# Fitting a nanobody to acidic phospholipase A2 CM-II

Let's begin with a tryptophan. It sits between two glycines in a loop of our target, acidic phospholipase A2 CM-II from Bitis vipers, near helices bearing other aromatic side chains. Every structure and binding effect we discuss is computed, and none is an experimental finding.

The target: DLTQFGNMINKMGQSVFDYIYYGCYCGWGGQGKPRDATDRCCFVHDCCYGKMGTYDTKWTSYKYEFQDGDIICGDKDPQKKELCECDRVAAICFANSRNTYNSKYFGYSSSKCTETEQC

The starting nanobody: QVQLQESGGGLVQAGGSLRLSCAKSGRNISIDVMGWFRQAPGKEREFVAAIIAVLDASNYADSVKGRFTILRDKGMNTAYLQMNSLEPEDTAVYYCAAKAFRGGGLSGENFWGQGTQVTVSS

Numbering runs sequentially along each chain, without an antibody scheme. Initially, the binder's CDR2 loop gathers around target F17, its framework meets target Y21 and F106, and D32 in CDR1 forms a salt bridge with target K58. CDR3 reaches our tryptophan, W28. Each candidate is built on, and compared with, the best design so far.

## 1. K99Y and L106Y

The predicted outcome of K99Y with L106Y is a large loss in target engagement. In CDR3, position 99 gives up target I20 and Y21, while position 106 leaves target F5, Y19 and F94 for D46. The pose shifts. Lost nonpolar contact is a plausible cause, but we cannot separate the substitutions.

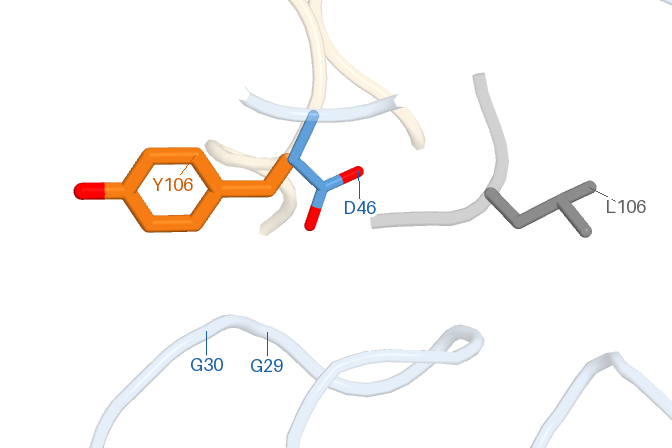
L106Y near target G29, G30 and D46, with the old binder laid onto the new pose (old side chain gray, new orange, target blue). Here and below, any dashes link polar atoms that lie close in one sampled model; only those that persist from model to model count as bonds in the text.

## 2. N59W

The binder carrying N59W is predicted to bind far less well than the starting design. This CDR2 asparagine rests against target F17, and with tryptophan there, the binder cannot be placed reliably. The indole may be too bulky.

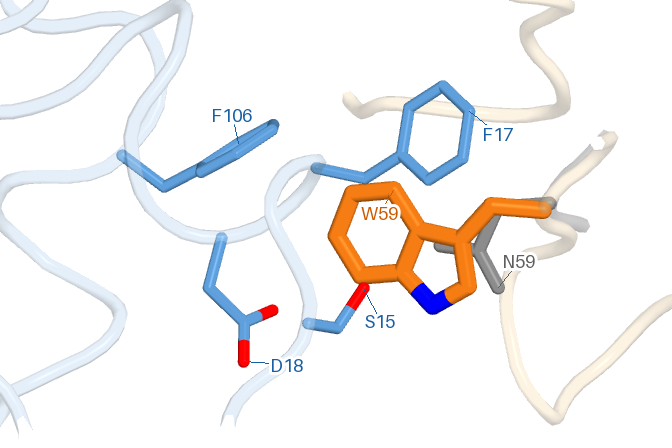
N59W beside target S15, F17, D18 and F106.

## 3. L106G

With L106G, modelled binding deteriorates sharply. Glycine keeps none of the leucine's contacts with target F5, Y19 and F94, and the pose moves. We can infer that this aromatic pocket needs a nonpolar side chain to fill it.

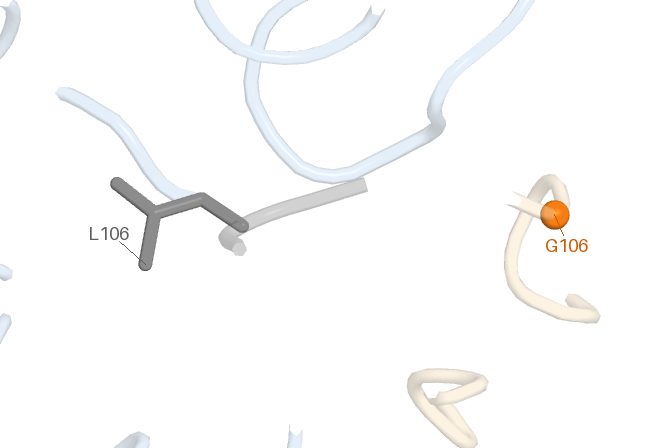
L106G, with the old binder laid onto the new pose.

## 4. E109Y

According to the prediction, E109Y makes the binder worse at holding the target. The CDR3 glutamate only grazes target W28, and tyrosine finds no lasting partner. Binder W112 gains contact with that tryptophan, but binder R102 and G108 lose hydrogen bonds to the target backbone, suggesting an indirect cost.

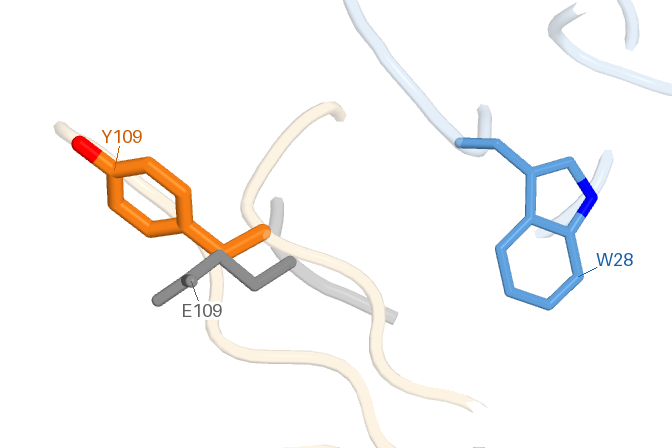
E109Y beside target W28.

## 5. G104Q

The computed outcome of G104Q is a loss in engagement. This CDR3 glycine hydrogen-bonds through its backbone to target T57. Glutamine merely brushes target D46, Y49 and T57, and the bond passes to binder G103. The loop may be rearranging to accommodate a side chain.

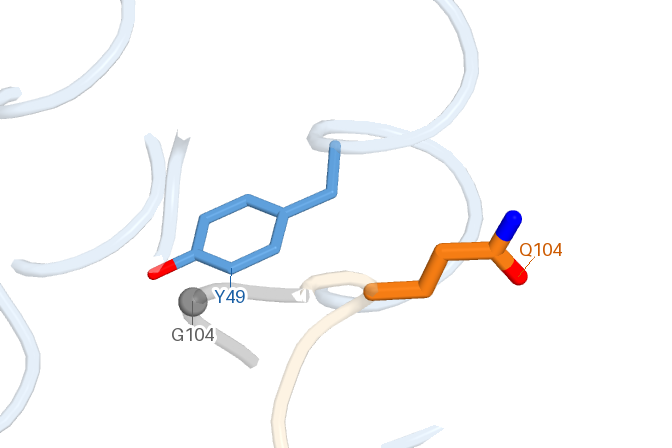
G104Q near target Y49, with the old binder laid onto the new pose.

## 6. I52S and S107R

The candidate carrying I52S and S107R underperforms the best design so far in predicted binding. In CDR2, isoleucine spans target V16, F17 and I20, whereas serine reaches only F17. In CDR3, the arginine leans on target G27. Thinner hydrophobic coverage could explain this, though either substitution may contribute.

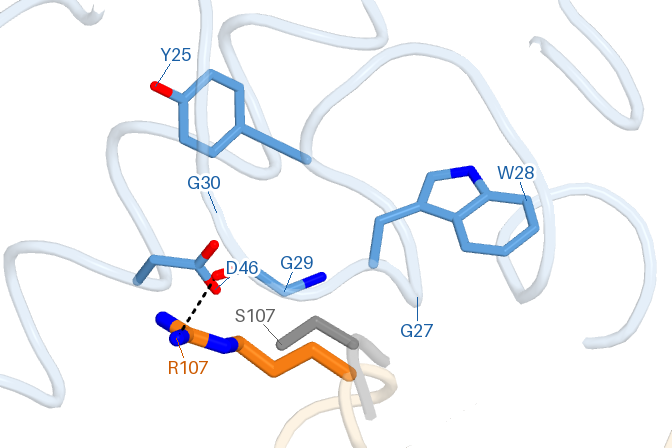
S107R among target Y25, G27, W28, G29, G30 and D46.

## 7. G104L

With G104L, predicted binding falls steeply. Leucine only skims target Y49 and T57, and the backbone bond to T57 disappears. Since both polar and nonpolar replacements fare worse, glycine's smallness or flexibility probably matters here.

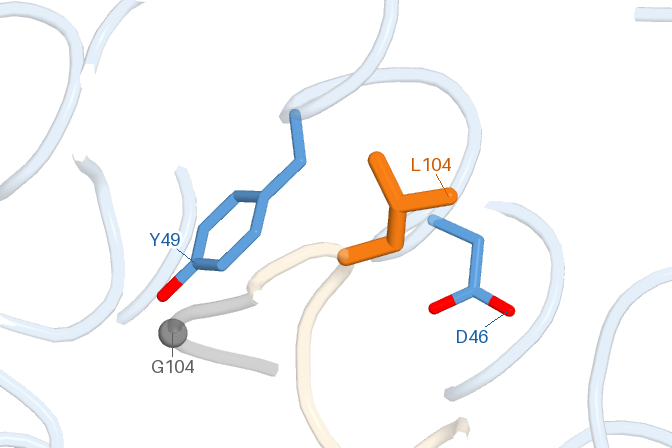
G104L near target D46 and Y49, with the old binder laid onto the new pose.

## 8. S58T, N59L and S107N

Together, S58T, N59L and S107N are predicted to make the binder far worse at holding the target. The CDR2 positions meet target F17 much as before. Binder N107 gains a hydrogen bond to target D46, while binder R102 loses its bond to target W28. These contacts don't explain so large a drop.

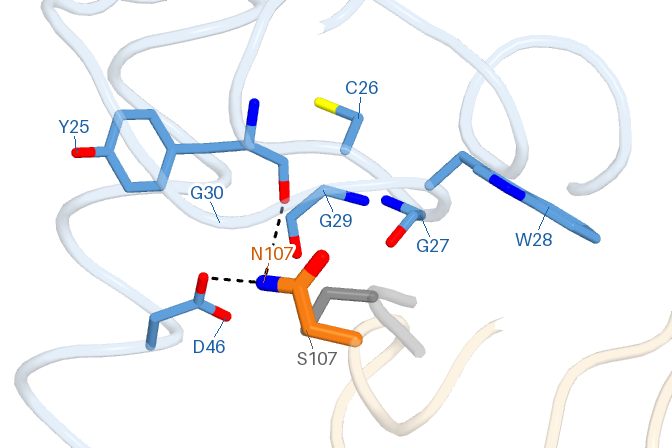
S107N beside target D46 and the loop from Y25 to G30.

## 9. V33R and G105L

The expected outcome of V33R with G105L is a large loss in engagement. The CDR1 valine touches target I20, and the CDR3 glycine lies near target L2, F5, H45 and Y49. No dependable pose emerges afterward, perhaps because one or both larger side chains crowd the interface.

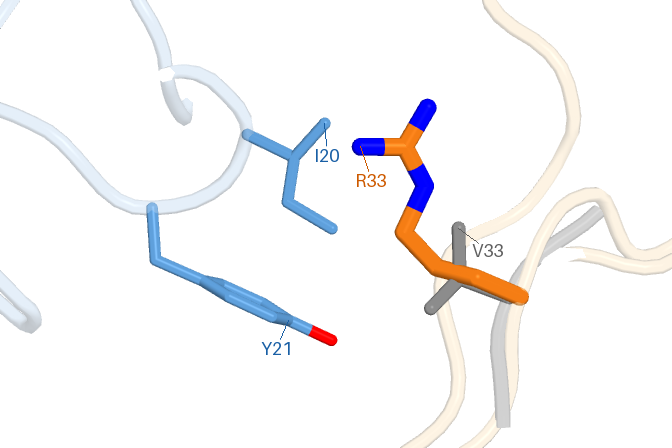
V33R near target I20 and Y21, with the variant laid onto the earlier design's pose.

## 10. N59F

The binder carrying N59F falls far short of the best design so far in modelled binding. Phenylalanine still meets target F17, but binder I52, L55 and A57 lose contact with target V16, T3 and F17, respectively. Larger, greasier residues at position 59 seem to suit CDR2 poorly, even opposite an aromatic ring.

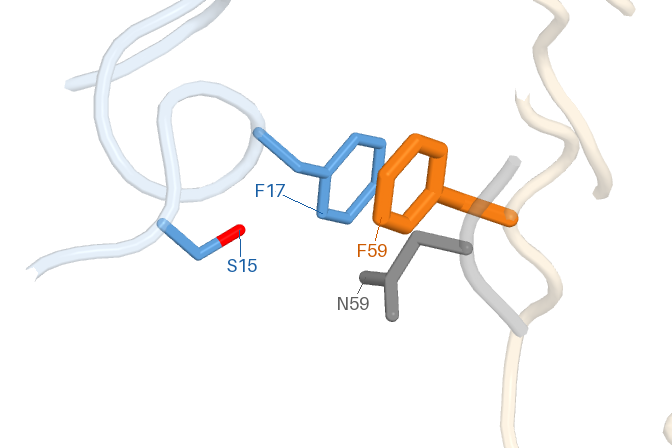
N59F beside target S15 and F17.

## 11. A50R, I52V and L106F

With A50R, I52V and L106F, computed binding deteriorates greatly. Binder A50 and I52 originally sit against target F17, and binder L106 occupies the aromatic pocket. The new pose is too uncertain to interpret. A long, charged arginine might fit badly against F17, but we cannot assign blame.

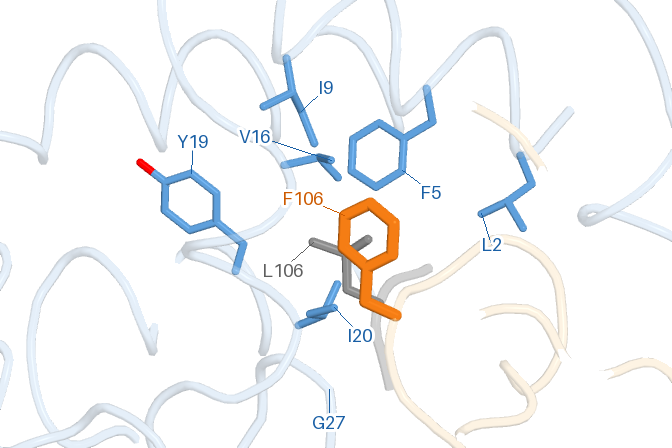
L106F among target L2, F5, I9, V16, Y19, I20 and G27.

## 12. A100S and R102P

According to the prediction, A100S with R102P makes the binder better at holding the target. Both new CDR3 residues lightly touch target K58; the alanine had no steady partner, and the arginine bonded to target W28. Binder G103 now takes over the bond to target T57 and pairs with the backbone of target K58. Proline may stiffen the loop favorably, although neither substitution is tested alone. We carry both forward.

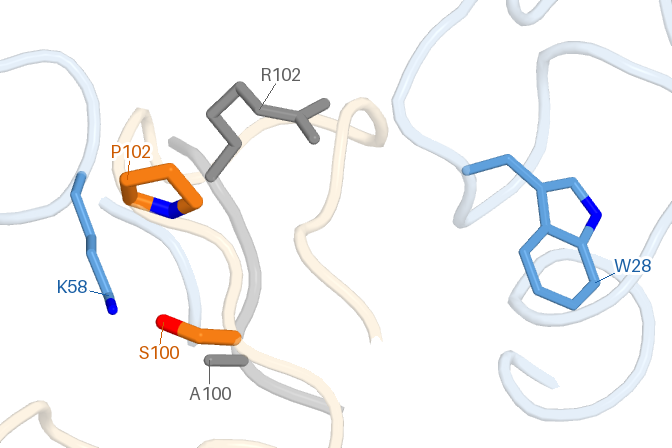
R102P and A100S near target W28 and K58.

## 13. G103D

The predicted outcome of G103D is improved engagement. Aspartate preserves the backbone bonds to target T57 and K58 and adds contact with target Y49. Its negative charge may also suit the nearby lysine. We keep it.

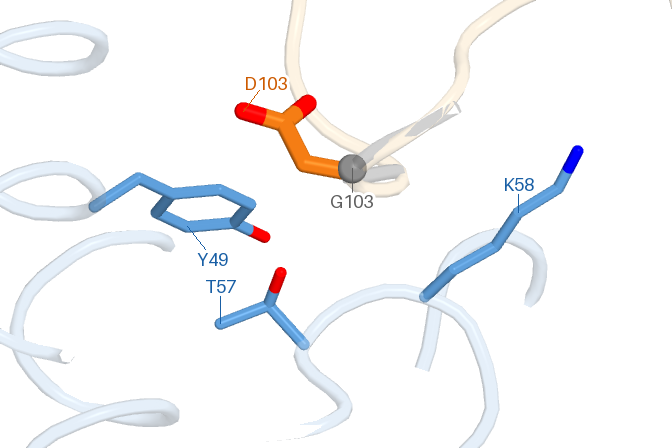
G103D beside target Y49, T57 and K58.

## 14. N110L

Carrying N110L, the binder is expected to hold the target less well than the best design so far. The CDR3 asparagine bonds to the backbone of target G27 and rests on W28. Leucine turns to target Y21 instead, which binder F47 and K99 relinquish. These side chains may be competing for space.

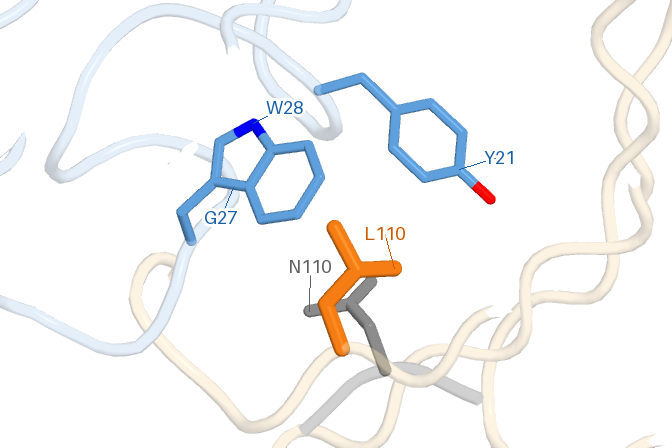
N110L among target Y21, G27 and W28.

## 15. L106F and N110L

With L106F and N110L, modelled binding declines. Phenylalanine retains target F5, C42 and F94 and adds Y19 and C26, but trades backbone bonds with target G27 and W28 for bonding to D46. Binder L110 spans target Y21 and W28, while binder K99 loses its bond to target I20. Apparently the added packing doesn't repay the disruption.

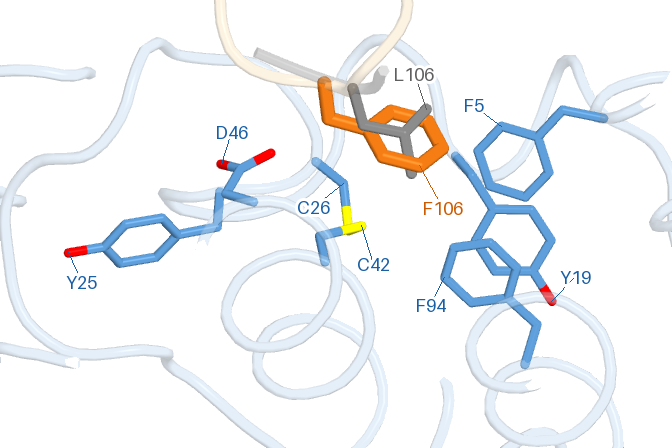
L106F among target F5, Y19, Y25, C26, C42, D46 and F94.

## 16. K99S, L106F and N110L

According to the prediction, K99S, L106F and N110L make the binder better at holding the target. Serine surrenders the lysine's bonds to target I20 and G27 and just brushes Y21. Binder L110 covers target Y21 and W28, and binder F106 settles among target L2, F5, G6, I9, V16 and I20, away from C42 and F94.

Only K99S separates this candidate from the previous one, so it makes the difference in this background, perhaps by making room for the hydrophobic pair. We keep all three.

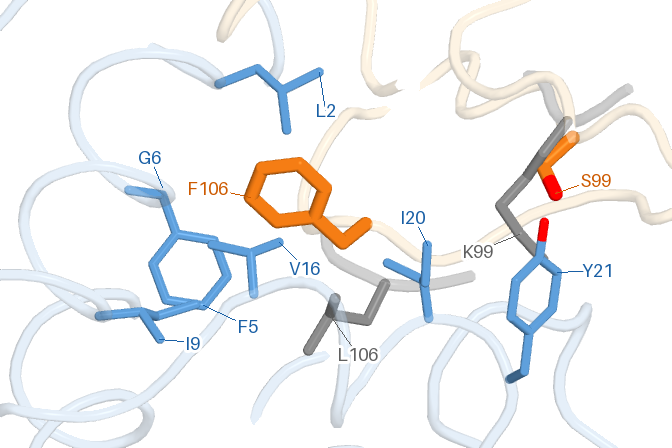
L106F and K99S with target L2, F5, G6, I9, V16, I20 and Y21.

## What this target wants

Candidate 16 is our overall best, with far better predicted binding than the start and a confidently modelled interface. It carries K99S, A100S, R102P, G103D, L106F and N110L, all in CDR3.

Its sequence: QVQLQESGGGLVQAGGSLRLSCAKSGRNISIDVMGWFRQAPGKEREFVAAIIAVLDASNYADSVKGRFTILRDKGMNTAYLQMNSLEPEDTAVYYCAASSFPDGGFSGELFWGQGTQVTVSS

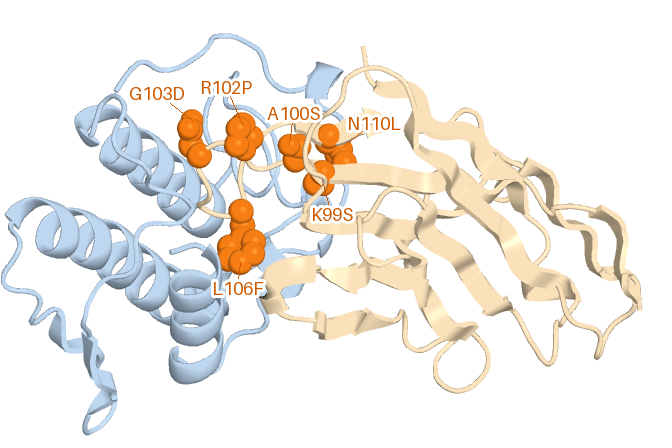
The final complex, with the target pale blue, the binder pale orange and side chains that differ from the start as orange spheres.

The predictions favor compact nonpolar residues at binder positions 33, 50, 52 and 57, covering target V16, F17 and I20, with asparagine retained at 59. They favor phenylalanine at 106 against the target's helices and leucine at 110 across target Y21 and W28, provided a small serine at 99 accompanies that pair.

Polar contacts complete the modelled grip: binder D32 pairs with target K58, binder D103 bonds through its backbone to target T57 and K58, and binder S107 and G108 hydrogen-bond to the loop bearing our tryptophan.

The predictions discourage enlarging binder positions 59 or 104, removing the side chain at 106, and placing tyrosine at 109. They also suggest judging substitutions in combination, since a pair that loses in one setting can help form a better design in another.